Minibinder variants against the bS18 alanine N-acetyltransferase

This site on [ribosomal protein bS18]-alanine N-acetyltransferase, from Gammaproteobacteria, mixes acidic and aliphatic side chains on its strands with aromatic and charged ones on its loops. A binder has to cover the nonpolar surface without burying charges unpaired.

Target sequence: MPFVIKLDTESNPYPWGEKLIEDAFQSRHNWVVEALVDHKKTPVGWLVASLILDQSELELIVIDSGVRRQGLARRLMITWMTDVAEQGAKEYLLEVRESNLGAIALYKSLGFDLVGRRKNYYEVKQNDQTEQGREAACLFTRHTPYEACLR

Starting binder: SREEAERRYKRAAKRFFRDNYGGEELGDDDGNDPAFAALLDDLIPMLEARIDELDAQLDAGAPGAAEIRMSHRYWERLLAFARRARSLLD

The predicted pose of the binder on its target:
């Protein structure tokens, strides 16, 4: 728990904060990834998702900024997708800020398709390019292996 | 089969909504239960109103936007589930 709060504060550009993190551990599915930091296995990544009926939605993924570009986000996502498909999910869902091109590229590489946009959905920091201080969310989905077989 | 998948979805959705939204009287079968249809007919407008309220909070810049967005996404998914289940009961 404390490492997740630190990770959120230090590496999430839009931190959830302690209360929401505690709620996520009580009511959501959580995955943690470790990496060697100073020769010690250290938690460096966190993924939160919900599973309701036949859908699982990625709600947050954060990787320590000091260890990015090691494929850790991809590994966390594949673990989540595999685990929830085994629990009966037929569809994966996520939303992402339109400006987060790196995450969008990752999601497309994992087989997610763009299915919608929400205009002016996310707050932005003052020096952002949006005139209203908000930016669009891109909505992505992918079918699980169960749903893909049915098609 | 598609029919088999639809029956499974109807059964799972009925159990979910019964357990969470006041449907204690609903049985566990996968038939077209008029009581379940009535529950969903009552629930869908309430879900729509809740989503509209959350939209208004986000538009107004209410504090706790991350929590409001998570709630907004939850209710939208719930509405989609309810609508899909309702359509299968026709």
């Amino acid at each position: 728990m404390p490492f997740v709060i630190k990770l959120d504060t230090e590496s999430n550009p839009y931190p959830w904060g302690e209360k929401l993190i505690e709620d996520a551990f009580q009511s959501r599915h959580n995955w943690v990834v470790e990496a060697l930091v100073d020769h010690k296995k250290t938690p460096v990544g966190w993924l939160v998702a919900s599973l309701i009926l036949d859908q699982s939605e990625l709600e947050l993924i954060v990787i320590d900024s000091g260890v990015r570009r090691q494929g850790l986000a991809r590994r966390l996502m594949i673990t989540w997708m595999t685990d929830v498909a085994e629990q009966g999910a037929k569809e994966y869902l996520l939303e992402v800020r339109e400006s987060n091109l790196g995450a969008i590229a990752l999601y497309k590489s994992l087989g997610f398709d763009l299915v919608g946009r929400r205009k002016n959905y996310y707050e932005v920091k003052q020096n952002d390019q949006t005139e209203q201080g908000r930016e669009a969310a891109c909505l992505f989905t992918r079918h699980t292996p169960y749903e893909a077989c049915l098609r | 089969s598609r029919e088999e998948a639809e029956r499974r979805y109807k059964r799972a959705a009925k159990r979910f909504f019964r357990d969470n939204y006041g449907g204690e009287e609903l049985g566990d079968d996968d038939g077209n239960d008029p009581a379940f249809a009535a529950l969903l007919d009552d629930l869908i407008p309430m879900l729509e109103a809740r989503i509209d309220e959350l939209d208004a909070q986000l538009d107004a810049g209410a504090p706790g936007a991350a929590e409001i967005r998570m709630s907004h996404r939850y209710w939208e998914r719930l509405l989609a589930f309810a609508r899909r289940a309702r359509s299968l009961l026709d």

The 90-residue binder meets the target mainly through helix 3. All structures and binding effects described here are computed, and none has been measured. Every replacement is in the binder, and each candidate is compared with the running best, initially the starting design.

Candidate 1. R77L, in helix 3, is predicted to impair binding. The original arginine forms a salt bridge with target Glu57 and hydrogen bonds to target Ser50 and the Gln55 backbone. Leucine can supply neither kind of bond, a likely explanation, although the variant cannot be placed reliably.

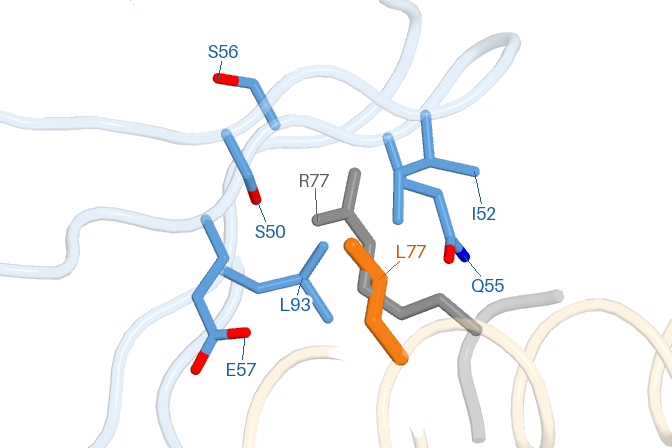
R77L, with the old side chain gray, the new one orange, and target residues including Ser50, Gln55 and Glu57 blue. These views use one predicted model apiece and draw its polar contacts as dashes; the text follows the consensus of the predictions, so the two can differ.

Candidate 2. R77N is also predicted to be harmful, and its binding geometry is uncertain. Asparagine can donate hydrogen bonds but is short and neutral, so polarity alone seems insufficient opposite target Glu57.

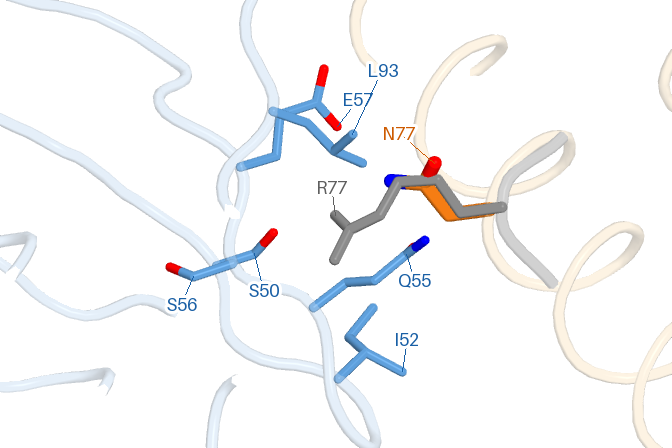
R77N laid onto the earlier pose, beside target Ser50, Gln55 and Glu57.

Candidate 3. L58E, in helix 2, is predicted to be harmless, but is not kept. The backbone hydrogen bond to target Arg134 disappears, and the glutamate finds no lasting partner. The binder shifts, pairing its Arg50 with target Asp23 while its Tyr9 leaves target Asp54, so gains may offset losses.

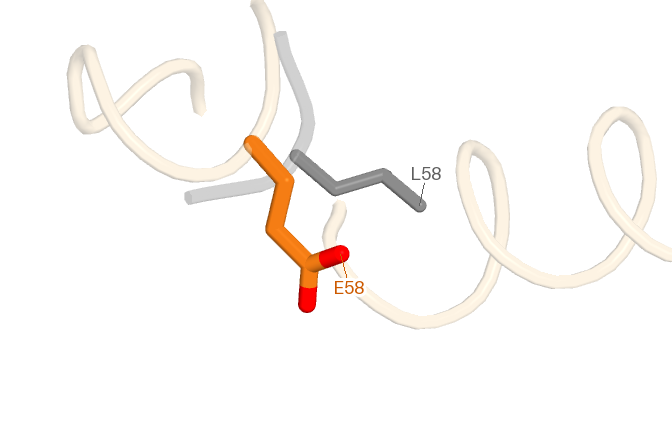
L58E, with the old binder laid onto the new pose and no target residue near enough to draw.

Candidate 4. H72N, in helix 3, leaves predicted binding about level, and the running best stands. Histidine only grazes target Arg118 and Tyr121, and asparagine makes no persistent contact in the shifted pose. The position appears peripheral.

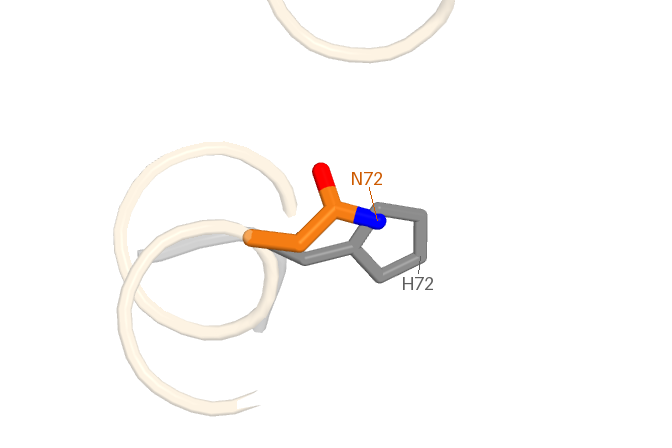
H72N, with the old binder laid onto the new pose and no target residue within drawing range.

Candidate 5. With A66W+H72Y, both in helix 3, the modelled interface deteriorates. Binder Ala66 originally just brushes target Leu20, and binder His72 is also marginal. Larger rings may crowd the interface, but no dependable pose shows this, and neither replacement is isolated.

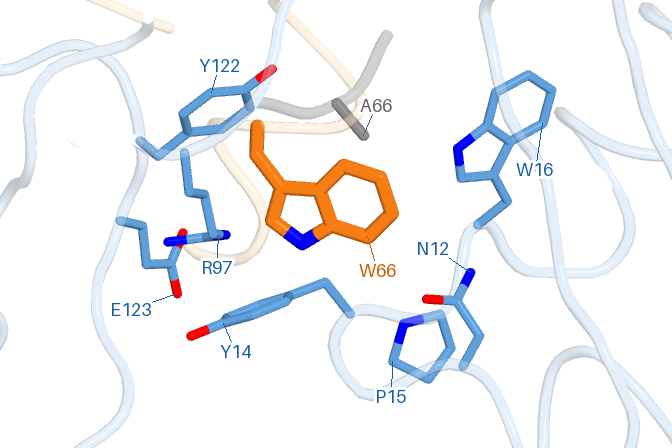
A66W among target Tyr14, Trp16, Arg97 and Tyr122.

Candidate 6. A65R+E67F, in helix 3, is less likely to bind, by the model. Beforehand, binder Ala65 skims target Glu123 and binder Glu67 rests against target Leu20. Arginine near an acid and phenylalanine near a leucine look compatible, so these contacts do not explain the result, and the new ones are unresolved.

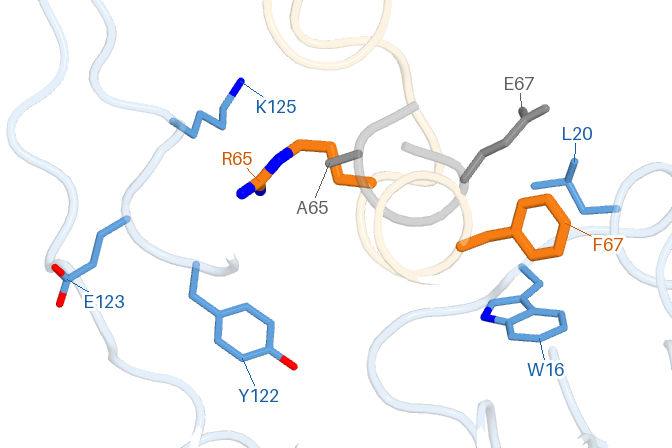
A65R+E67F with target Trp16, Leu20, Tyr122 and Glu123.

Candidate 7. R77A is predicted to be harmful. A methyl group cannot maintain the polar network around target Glu57, and no clear pose emerges. Together with leucine and asparagine, this suggests that the position needs arginine's charge, reach or both.

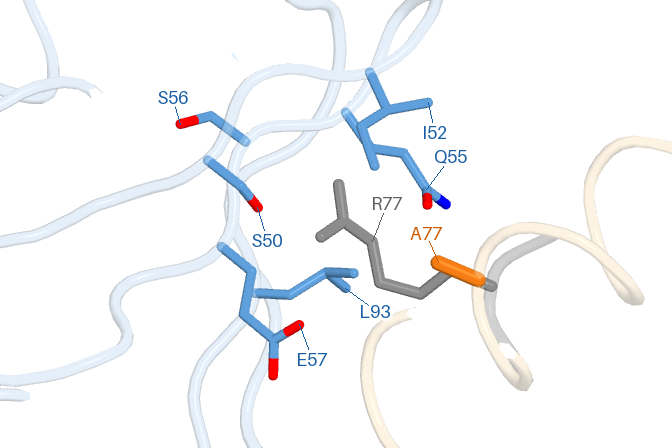
R77A laid onto the earlier pose, near target Ser50, Ile52 and Glu57.

Candidate 8. E25D+M70A is predicted to impair binding. Binder Glu25 lies in a loop without a stable target contact, whereas Met70, in helix 3, lies against target Trp16 and Glu59. Lost packing is a possible cause, but the new geometry is uncertain and the two effects cannot be separated.

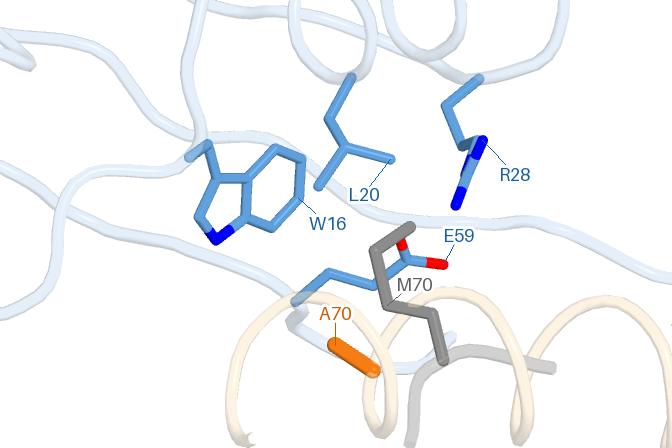
M70A with target Trp16, Leu20, Arg28 and Glu59.

Candidate 9. The modelled interface deteriorates with A66H+H72V. Both original side chains make only glancing contact, and the variant has no trustworthy placement. As in candidate 5, a ring at binder position 66 may fit poorly, though valine's low helix propensity could also contribute.

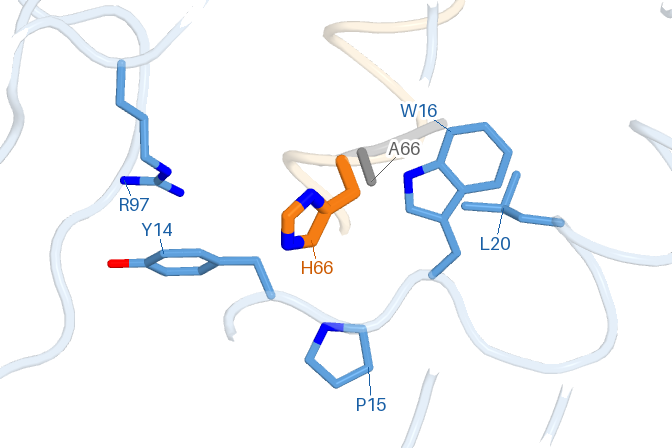
A66H near target Tyr14, Trp16, Leu20 and Arg97.

Candidate 10. R69Q+R73N, in helix 3, makes binding less likely, by the model. Binder Arg69 forms a salt bridge with target Glu123, as does binder Arg73 with target Glu57 and Glu95. The new contacts are unknown, but neutral amides cannot preserve these ion pairs, and either loss could matter.

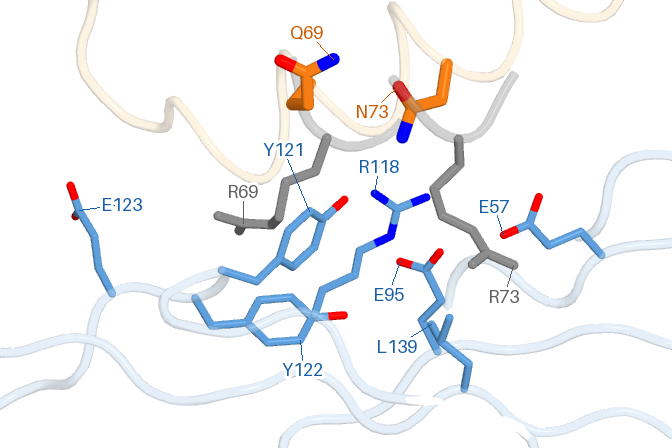
R69Q+R73N with target Glu57, Glu95, Tyr121 and Glu123.

Candidate 11. M70Y is predicted to be harmful. Flexible methionine fits against target Trp16 and Glu59, where a broad, rigid ring may be too bulky. There is no reliable pose to confirm this.

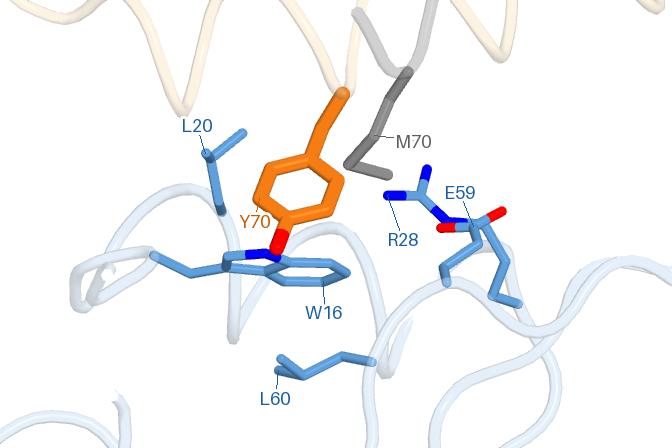
M70Y beside target Trp16, Arg28 and Glu59.

Candidate 12. R69I+E76D, in helix 3, is predicted to impair binding. Isoleucine removes the charge that pairs with target Glu123, while aspartate shortens the acid that pairs with target Arg118. With the complex poorly defined, either could be responsible.

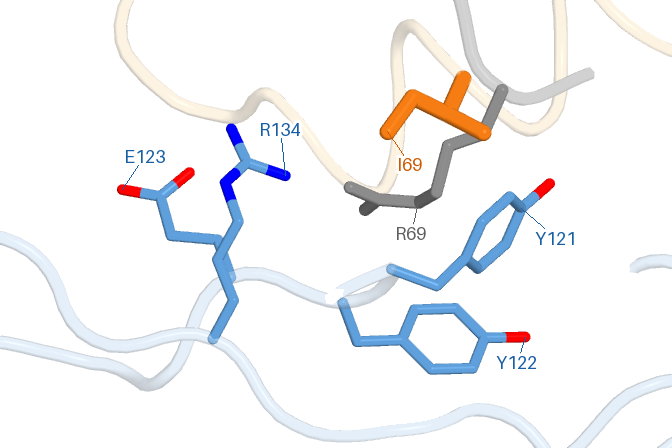
R69I with target Tyr121, Tyr122, Glu123 and Arg134.

Candidate 13. With R69K, the modelled interface deteriorates. Lysine keeps the positive charge, although its placement is unclear. Arginine also lies against target Tyr121 and Tyr122, so its flat guanidinium group may provide packing that lysine, glutamine and isoleucine do not.

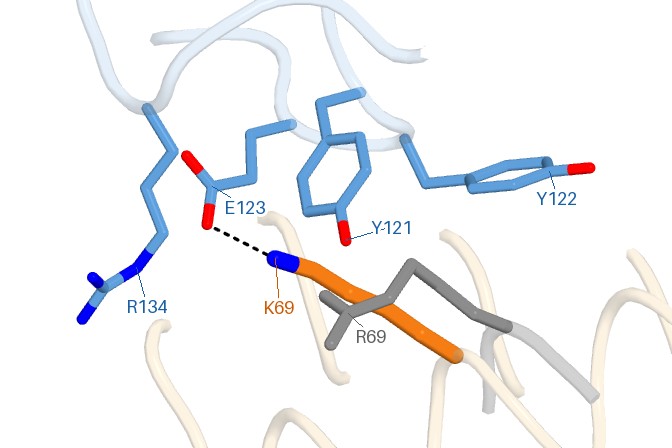
R69K beside target Tyr121, Tyr122 and Glu123.

Candidate 14. Y9N, in helix 1, is less likely to bind, by the model. Tyrosine leans on target Asp54, and the smaller asparagine may give up this support outside the main helix. Its own contacts cannot be assigned.

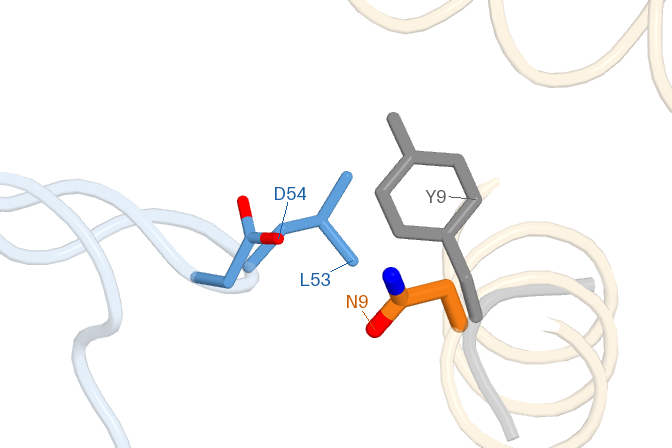
Y9N laid onto the earlier pose, with target Leu53 and Asp54.

Candidate 15. R73K is predicted to be harmless and is not carried forward. Lysine could preserve arginine's attraction to target Glu57 and Glu95, but the pose is too uncertain to establish that the salt bridges survive.

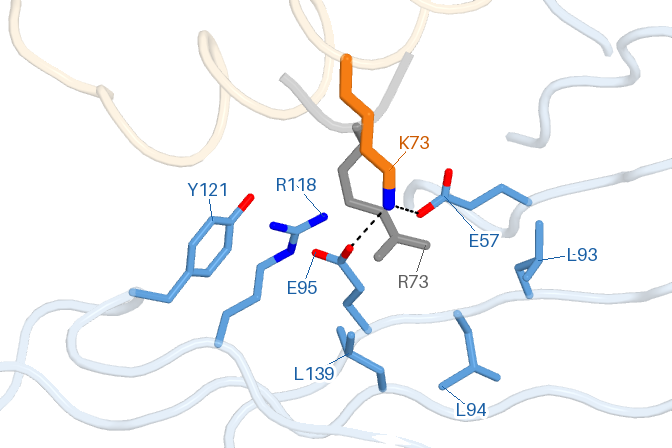
R73K with target Glu57, Glu95 and Tyr121.

Candidate 16. A66D+F81H, both in helix 3, is predicted to improve binding and becomes the running best. Where alanine hardly reached target Leu20, aspartate forms a salt bridge with target Arg134 and a hydrogen bond to the backbone of target Glu123, despite that residue's like charge. Histidine keeps phenylalanine's packing on target Ile52 and Leu53 but loses Gln55. The binder also shifts, so its Arg73 hydrogen bonds to target Tyr121, its Tyr74 meets target Arg28, and its Arg69 trades one like-charged neighbour, target Arg97, for Arg134. The new polar contacts may help, but neither replacement can be credited alone.

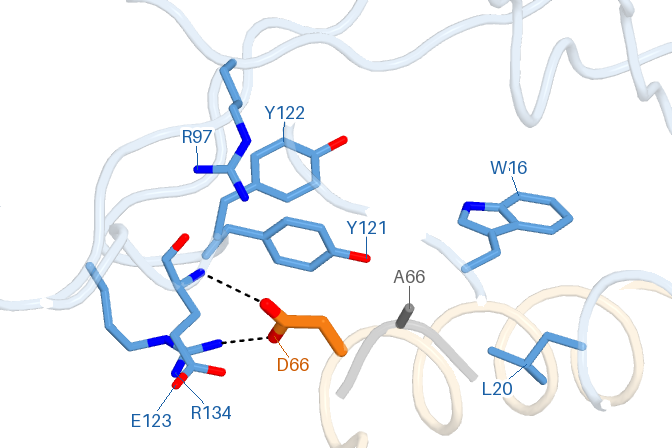
A66D among target Arg97, Tyr122, Glu123 and Arg134.

Candidate 17. M70A is predicted to be helpful and is kept. In the running best, methionine packs only against target Glu59, while alanine lightly touches Glu59 and Arg28. Binder Arg69 gains a hydrogen bond to the target Tyr121 backbone, and binder Asp66 loses its bonds to target Glu123 and Arg134. A smaller side chain may let the helix settle differently. The contrast with candidate 8 could reflect either the changed background or the absence of E25D.

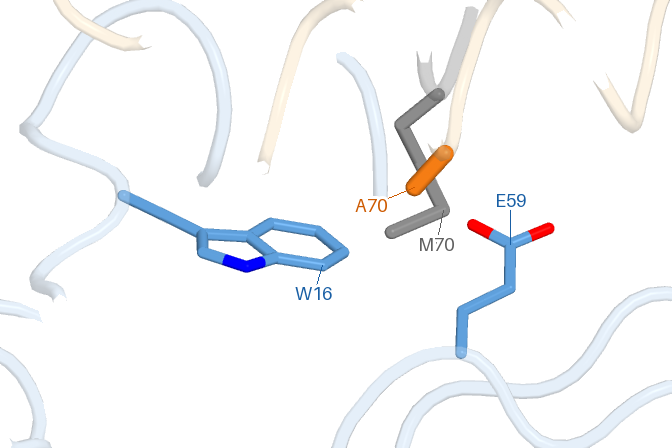
M70A beside target Trp16 and Glu59.

Candidate 18. With E67G, the modelled interface improves greatly, giving a new running best. Glutamate presses against target Trp16 and Leu20, whereas glycine scarcely meets them, and binder Ala70 now packs against Trp16. Removing bulk and charge from this nonpolar patch plausibly allows a closer fit, outweighing glycine's usual cost in a helix. That reading is consistent with candidate 6, which carries a bulky phenylalanine here.

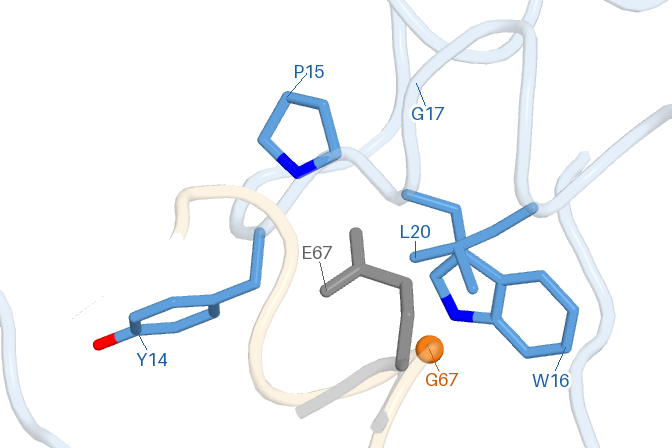
E67G with target Tyr14, Trp16 and Leu20.

The best design of the series carries A66D+E67G+M70A+F81H. It is predicted to bind far better than the start, and its interface is modelled with confidence.

Final sequence: SREEAERRYKRAAKRFFRDNYGGEELGDDDGNDPAFAALLDDLIPMLEARIDELDAQLDAGAPGADGIRASHRYWERLLAHARRARSLLD

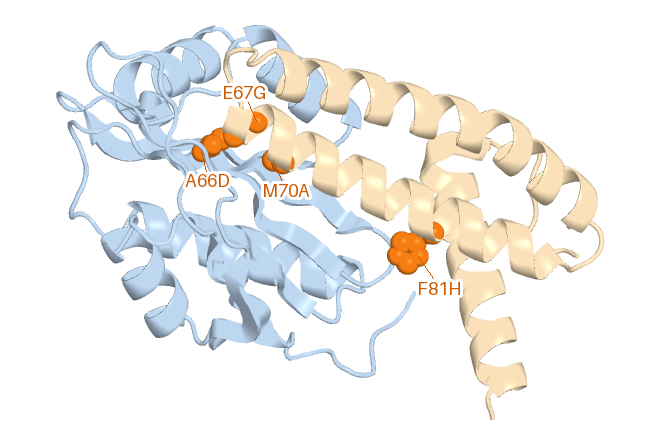
The whole final complex, with the target pale blue, the binder pale orange, and side chains that differ from the start as orange spheres.

The predictions favor a helix that presents long, positive side chains to the target's glutamates. Binder Arg77 pairs with target Glu57, binder Arg73 with Glu57 and Glu95, and binder Arg69 with Glu123 while also lying against target Tyr121. Lysine appears tolerable at position 73 but not at 69, and every candidate that neutralizes one of these arginines fares worse.

Facing target Trp16 and Leu20, the predictions favor small residues in the final background: glycine at binder position 67 and alanine at 70. Nearby, binder Asp66 ends up paired with target Arg97 and packed against Tyr14 and Tyr122. Rings at positions 66, 67 and 70 look best avoided, although only position 70 is tested with a ring alone.

Rings appear better suited to the target's Ile52 and Leu53, a patch covered by binder Tyr9, Phe16, Tyr74 and His81, and the predictions favor keeping Tyr9 over asparagine. Binder Arg50 adds a salt bridge to target Asp23, while the single replacements at binder positions 58 and 72 make little predicted difference.